Side-chain changes in a nanobody against an IrrE N-terminal-like domain protein

The target is an IrrE N-terminal-like domain-containing protein from Pseudomonadota.

Target sequence: MSQAKQLLERHWNGRLPVDPKAIAEKAGVRVIADGSLAVQGLSGMFDIEDGTPTIRYNPNEPRARQRFTIGHEIGHFVLDHGRAYRDPVANFSARSFNPVEAAANRFAACLLMPADAIEDAIKESSNPTVSGLAEAFGVSELAMKYRLINLGWLRG

Starting nanobody, numbered sequentially along the chain: QVQLQESGGGLVQAGGSLRLSCKASGIILSNFVTTWYRQAPGKERELVALITPGGSTSTVDSVKGRFTISRDNVQNTVYLEMNNLKPEDTAVYYCNAGILIDGTQYWGQGTQVTVSS

Computed backbone of the complex, before any changes:
Amino acid sequence: MSQAKQLLERHWNGRLPVDPKAIAEKAGVRVIADGSLAVQGLSGMFDIEDGTPTIRYNPNEPRARQRFTIGHEIGHFVLDHGRAYRDPVANFSARSFNPVEAAANRFAACLLMPADAIEDAIKESSNPTVSGLAEAFGVSELAMKYRLINLGWLRG
Amino acid sequence: QVQLQESGGGLVQAGGSLRLSCKASGIILSNFVTTWYRQAPGKERELVALITPGGSTSTVDSVKGRFTISRDNVQNTVYLEMNNLKPEDTAVYYCNAGILIDGTQYWGQGTQVTVSS
Repeated sequence: MSQAKQLLERHWNGRLPVDPKAIAEKAGVRVIADGSLAVQGLSGMFDIEDGTPTIRYNPNEPRARQRFTIGHEIGHFVLDHGRAYRDPVANFSARSFNPVEAAANRFAACLLMPADAIEDAIKESSNPTVSGLAEAFGVSELAMKYRLINLGWLRG
Repeated sequence: QVQLQESGGGLVQAGGSLRLSCKASGIILSNFVTTWYRQAPGKERELVALITPGGSTSTVDSVKGRFTISRDNVQNTVYLEMNNLKPEDTAVYYCNAGILIDGTQYWGQGTQVTVSS
């Protein structure tokens, strides 16, 4: 059972879209909108602040991006990655595989797009589409497409 | 030319069994979500069971434990095994390929299943 699934079992209210801020707060993590991140060129961060696990995110980004960022930072907390910053400029310039960031991305995908919820949504829809699922789950169409491929609903 | 051909329907007594087949030509079924739907007179068409390209299967609660979907990739055929049939299972059963894919869904003509009490 994945750590994302365990967190959903404990803290998720079962409604779509999954609210990563609410889940983080129920797990004892503060989630703070921090406009200064935009000035620094950062999407989000995770750190222990005065003994409290704390996520900060850029509130000026689109909501789907904010939600993914929060899910990603929960991943760093749950996977015990320590302090993590997102520097979009540095990351773009030195873009290479980073196992820690990849694991946090996979965690965010599992948290925001639970496999069982996707199956239920498909079975309950009269005409399921990638765009309809993306809207229901509050993620980009590209993120939903990759999730569906990963889960075996679509071929790559 | 893509074609889905259902077969195996008919009249059966309650408690009986049938196996429906959906044979495809012009497409490879294992590249699609393949789905059995059914429609009773005066009712909306409803999903019954599906099998994914990855081979995972799912059925709706009303037929769970009684209906099983499977795929034979060599024969390019998807089956629906229906056991312990009930009069409420009476419907036209349709094979579909390609949900989740814009503009590429394929449908068979349907096969009648009638369950008498």

All structures and binding effects here are computed predictions, with no experimental measurements behind them.

The first variant changes the nanobody's Leu100→Trp, in CDR3, and predicted affinity falls sharply. In the parent, here the starting design, Leu100 rests against the target's Ile122, Pro128, Thr129 and Trp153. With tryptophan, the nanobody cannot be placed reliably. The indole may be too large for this mostly hydrophobic site.

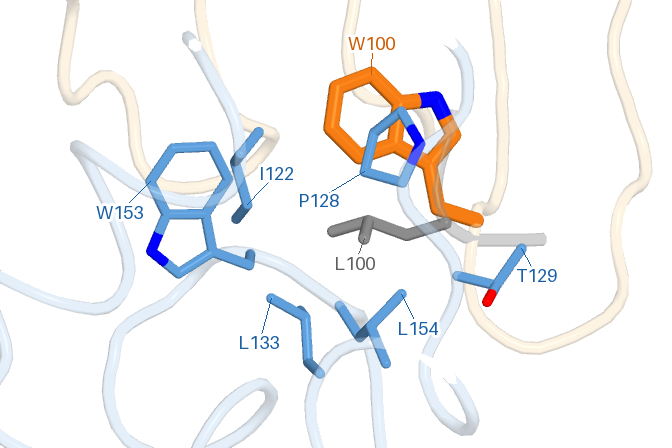
Leu100→Trp overlaid on the parent's pose near target Ile122, Pro128 and Trp153, with the old side chain gray, the new one orange and target residues blue. Throughout, dashed lines are the polar contacts of just the one model drawn; some don't hold up in repeat predictions, and the text doesn't count them.

Asp102→Ser, also in CDR3, gives a large predicted loss. Asp102 has no consistent contact with the target, yet the serine variant has no dependable pose. The contacts don't explain this, though the aspartate might help shape its own loop.

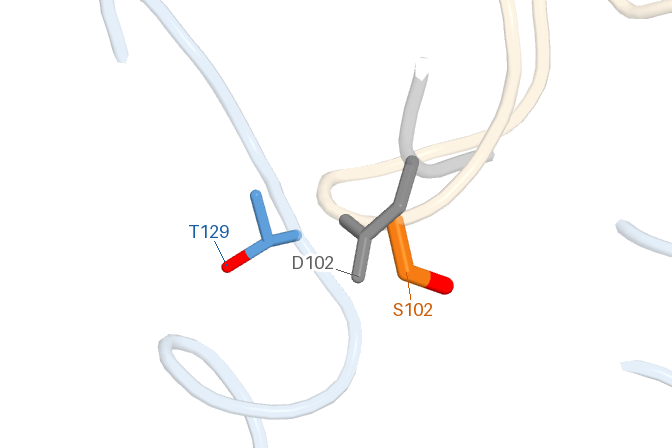
Asp102→Ser overlaid on the parent's pose, with target Thr129.

With Leu100→Phe, the modelled interaction gets much weaker. Phenylalanine reaches the same target residues as leucine and even adds a backbone hydrogen bond to the target's Val130. A flat, rigid ring presumably fits less well than a branched chain, despite having the same neighbours.

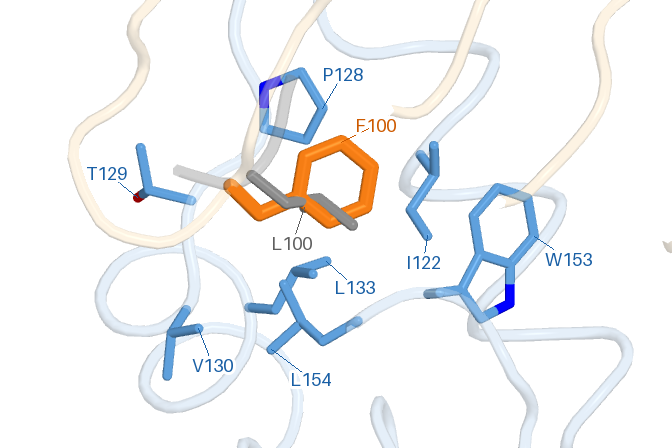
Leu100→Phe among target Ile122, Pro128, Val130 and Trp153.

Ser56→Arg, in CDR2, makes a better predicted binder. Serine has no lasting contact, whereas the long, positive arginine forms a salt bridge with the target's Glu119, a likely source of the gain. The nanobody's Leu100 also shifts, leaving target Ile122 for Leu148 and Leu154 and making a backbone hydrogen bond to Val130. Nanobody Thr59 loses its hydrogen bond to target Lys123, and Ile99 eases away from target Pro128. This variant becomes the parent.

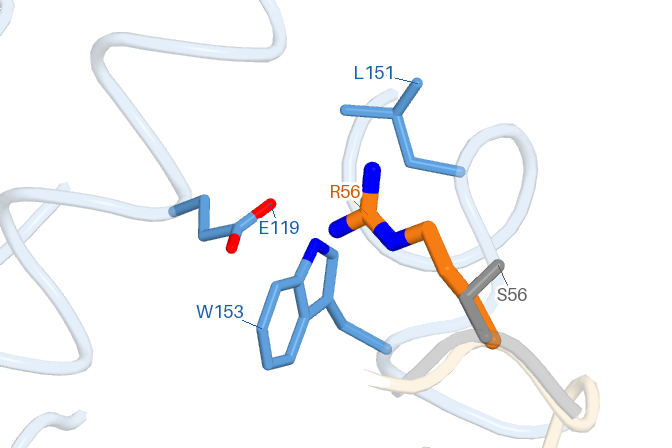
Ser56→Arg with target Glu119, Leu151 and Trp153.

Combining Val33→Trp in CDR1 with Leu100→Tyr in CDR3 brings a steep drop in predicted affinity. Both original side chains lie against the target's Trp153, and the variant has no trustworthy pose. Larger rings could crowd that tryptophan, but the effects of the two changes cannot be separated.

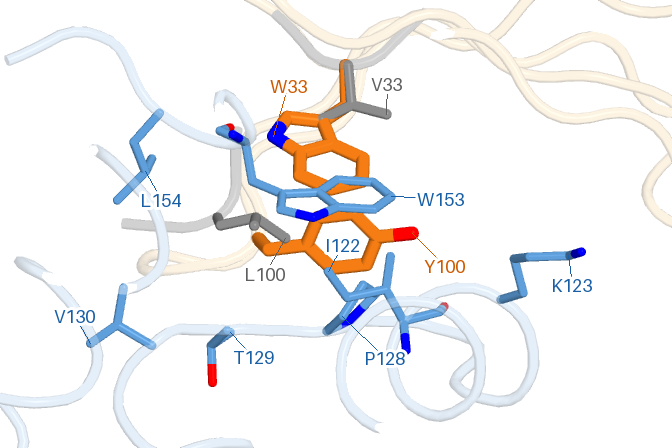
Val33→Trp and Leu100→Tyr overlaid on the parent's pose, near target Pro128, Trp153 and Leu154.

The CDR2 pair Arg56→Thr and Ser58→Gln yields a far poorer predicted binder. In the parent, Arg56 pairs with the target's Glu119, while Ser58 hydrogen-bonds to both Glu119 and Lys123. The variant's placement is uncertain. Threonine cannot form the salt bridge and glutamine may be too long to stand in for serine, so either could be responsible.

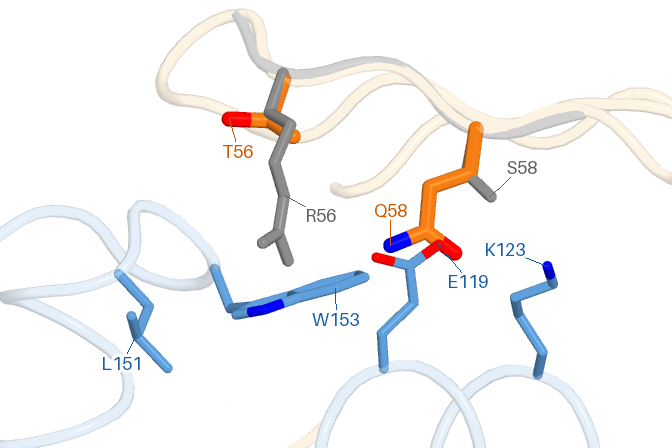
Arg56→Thr and Ser58→Gln overlaid on the parent's pose, with target Glu119 and Lys123.

Ile101→Ala with Asp102→Leu, both in CDR3, weakens the modelled interaction. Isoleucine leans on the target's Lys145 and Leu154, but alanine only grazes Leu154, and Leu102 lacks the aspartate's faint contact with target Thr129. Elsewhere, nanobody Thr52 and Gly54 lose their hydrogen bonds to target Gly152, and Pro53 leaves target Trp153. New contacts with the target's Lys123 and Pro128 apparently fail to compensate, and neither change can be blamed alone.

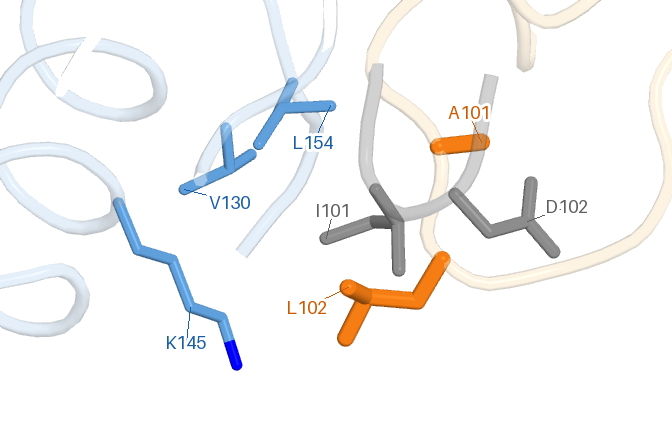
Ile101→Ala and Asp102→Leu with target Val130, Lys145 and Leu154.

Predicted affinity falls a long way with Arg56→Ile in CDR2 plus Ile101→Gly in CDR3. The salt bridge to the target's Glu119 gives way to a light touch on Leu151, and glycine keeps none of Ile101's contacts. Nanobody Leu100 slips back toward target Ile122, losing Leu148, Leu154 and the hydrogen bond to Val130. Both loops give up a hold, so the cost may be shared.

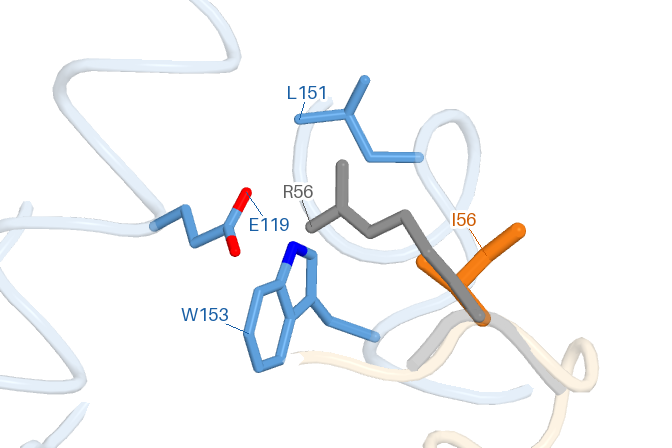
Arg56→Ile with target Glu119, Leu151 and Trp153.

Pro53→Leu together with Arg56→Glu, in CDR2, produces a large predicted loss. Leu53 trades proline's contact with the target's Trp153 for Gly152 and Arg155, and makes a backbone hydrogen bond to Gly152. However, nanobody Thr52 and Gly54 lose their own bonds to that glycine, and Ile101 leaves target Leu154. Glu56 finds no partner and would be expected to repel the target's Glu119. Charge reversal and the loss of proline's stiffness could both contribute.

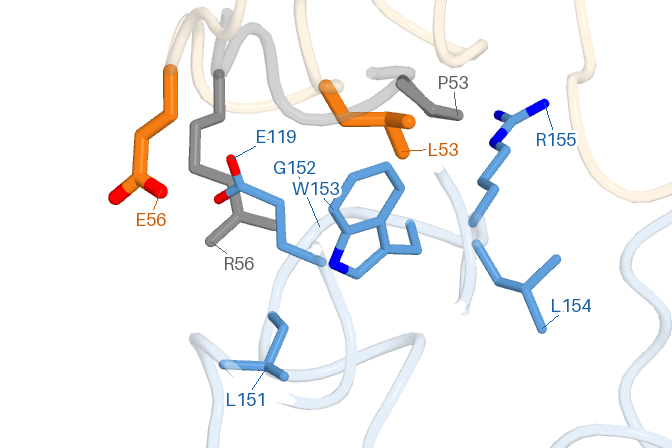
Pro53→Leu and Arg56→Glu with target Glu119, Gly152, Trp153 and Arg155.

Thr52→Ser, in CDR2, leaves predicted affinity about level. Both residues hydrogen-bond to the backbone of the target's Gly152 and sit against Trp153, suggesting that threonine's methyl group adds little. The parent keeps threonine.

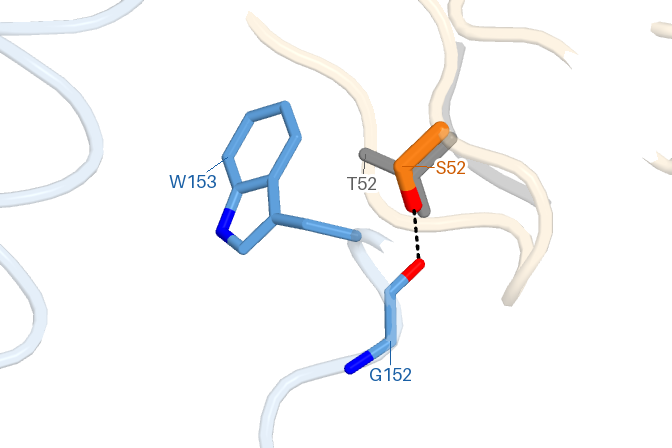
Thr52→Ser beside target Gly152 and Trp153.

Leu100→Phe, now in the parent carrying Arg56, is a much poorer predicted binder. The ring keeps the target's Pro128, Trp153 and Leu154, and the backbone bond to Val130 survives. It picks up Ile122 and Thr129 but loses Leu148. With a predicted loss in both backgrounds, phenylalanine seems to be a poor shape for this site.

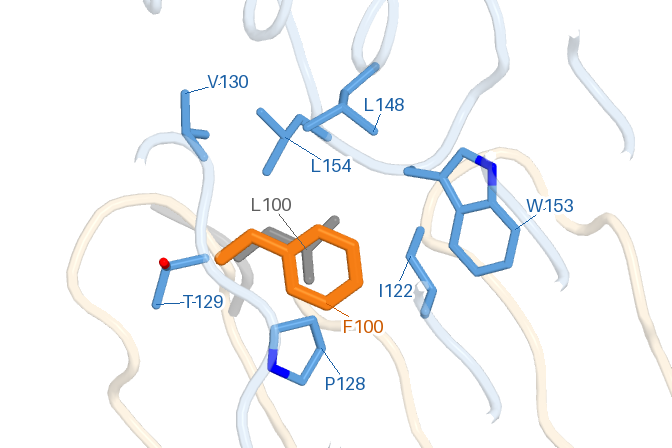
Leu100→Phe among target Ile122, Pro128, Leu148, Trp153 and Leu154.

The modelled interaction gets far weaker with Gly103→His in CDR3. Glycine just skims the target's loop at Asn127, Pro128 and Thr129, whereas histidine presses against Asn127 and Thr129 and hydrogen-bonds to Asn127. Those added contacts don't account for a loss. Perhaps CDR3 needs glycine's flexibility or small size here.

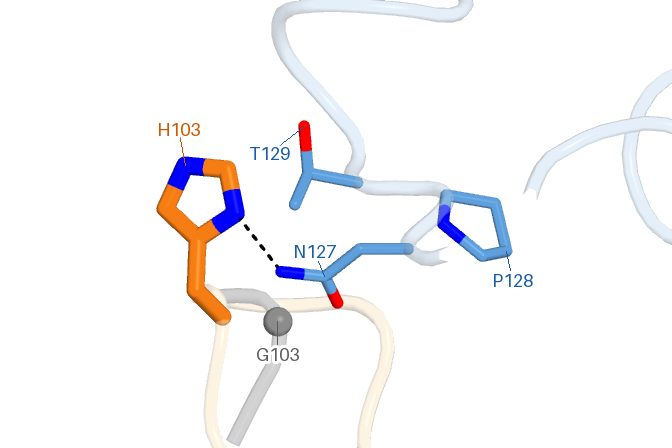
Gly103→His beside target Asn127, Pro128 and Thr129.

Ser30→Trp, in CDR1, makes no real difference to predicted affinity. A backbone hydrogen bond to the target's Arg155 is replaced by packing against that arginine. Aromatic rings often suit arginine, but this looks like an even exchange, and the parent retains serine.

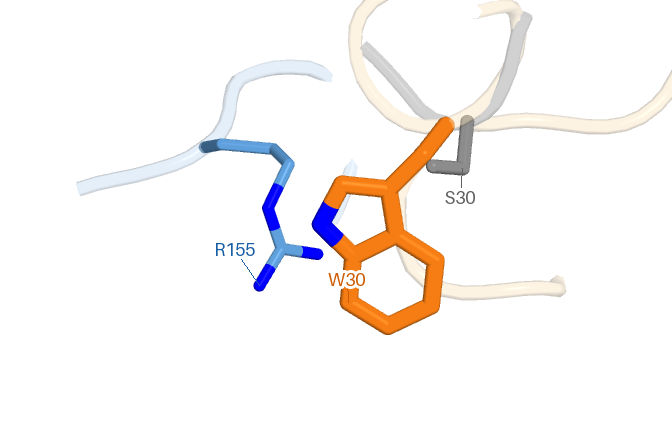
Ser30→Trp beside target Arg155.

Asp102→Phe in CDR3 lowers predicted affinity greatly. Either side chain only brushes the target's Thr129, although nanobody Leu100 loses its contact with target Leu154. Serine, leucine (in a pair) and phenylalanine all accompany predicted losses here, which points to an indirect role for the aspartate, possibly in holding CDR3 in shape.

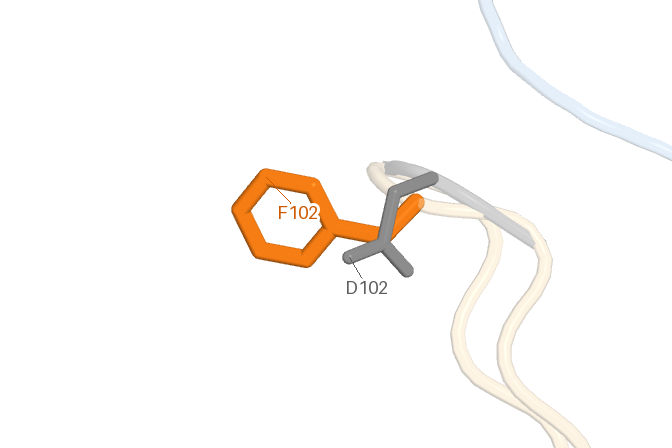
Asp102→Phe, with no target residue near enough to be drawn.

A large predicted loss follows Leu100→Glu. Leucine nestles among the target's Pro128, Leu148, Trp153 and Leu154, and with glutamate no reliable pose emerges. Burying a carboxylate among nonpolar groups is costly, so the site probably selects for hydrophobicity as well as shape.

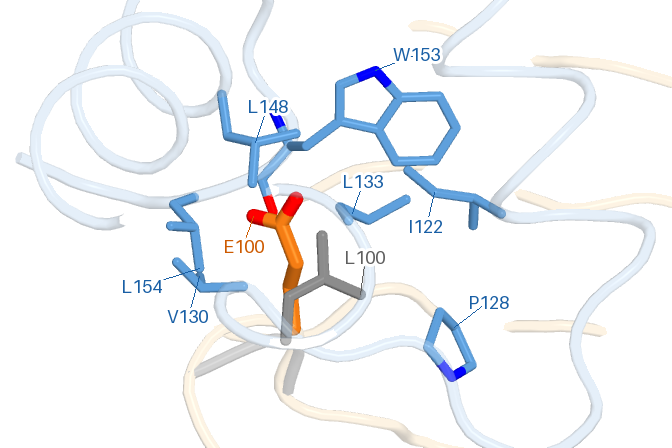
Leu100→Glu overlaid on the parent's pose, among target Pro128, Leu148, Trp153 and Leu154.

With Val33→Ile in CDR1 and Thr52→Asn in CDR2, predicted affinity rises. Isoleucine keeps valine's contact with the target's Trp153 while offering an extra carbon. Asparagine preserves threonine's hydrogen bond to the target's Gly152 backbone and its contact with Trp153, and now also lies snugly against Gly152. A closer fit around this loop is a plausible reason, though neither change is tested alone. Both pass into the new parent.

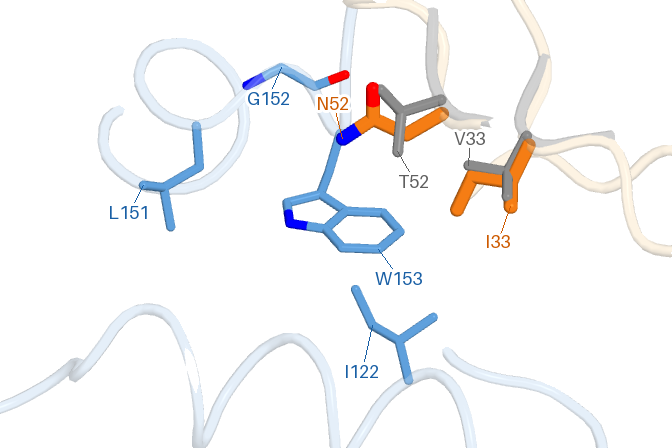
Val33→Ile and Thr52→Asn with target Ile122, Gly152 and Trp153.

Asn31→Gln in CDR1 plus Ile99→Tyr in CDR3 leaves the modelled interaction essentially unchanged. The longer glutamine turns a glancing contact with the target's Arg155 into a fuller one, while tyrosine, like isoleucine, hardly meets target Pro128. Both positions seem peripheral, and neither change is kept.

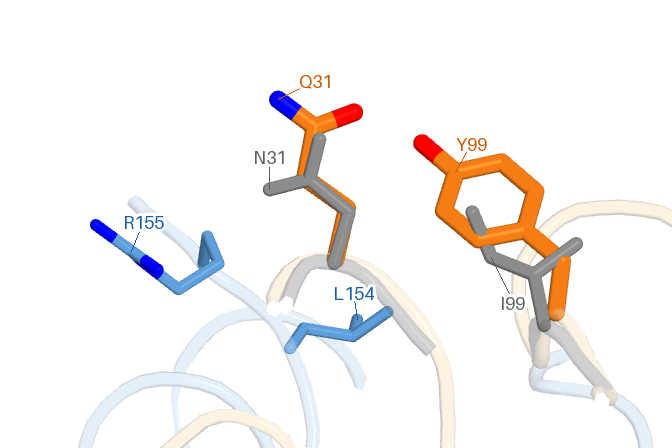
Asn31→Gln and Ile99→Tyr with target Leu154 and Arg155.

The best design overall carries Val33→Ile, Thr52→Asn and Ser56→Arg. It is a far better predicted binder than the starting nanobody, and its interface is modelled with confidence.

Final sequence: QVQLQESGGGLVQAGGSLRLSCKASGIILSNFITTWYRQAPGKERELVALINPGGRTSTVDSVKGRFTISRDNVQNTVYLEMNNLKPEDTAVYYCNAGILIDGTQYWGQGTQVTVSS

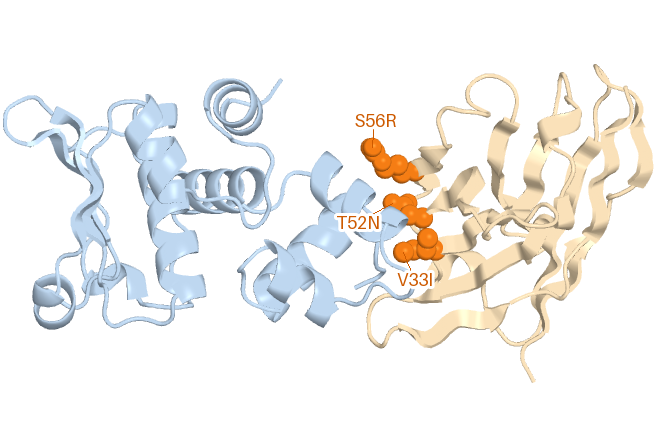
The whole final complex, with the target pale blue, the nanobody pale orange and the side chains that differ from the start as orange spheres.

For this target, the predictions favor a binder that surrounds Trp153 with modest side chains, as the nanobody's Ile33, Leu50, Asn52 and Pro53 do. Position 52 suits a small polar residue that can hydrogen-bond to the target's Gly152 backbone, alongside the backbone bond from nanobody Gly54. At the target's charged helix, they favor arginine at binder position 56 to pair with Glu119, and retaining Ser58, which bonds to both Glu119 and Lys123.

In CDR3, the predictions favor leucine at 100, with its side chain among the target's Pro128, Leu148 and Leu154 and its backbone bonded to Val130. They also favor keeping the nanobody's Ile101 against target Leu154, and leaving Asp102 and Gly103 alone despite their slight contact. Binder positions 30, 31 and 99 appear more tolerant. The changes to avoid are aromatic or acidic residues at 100, replacing Asp102, adding bulk at 103 and probably giving up the positive charge at 56, although that arginine is only ever replaced alongside another change.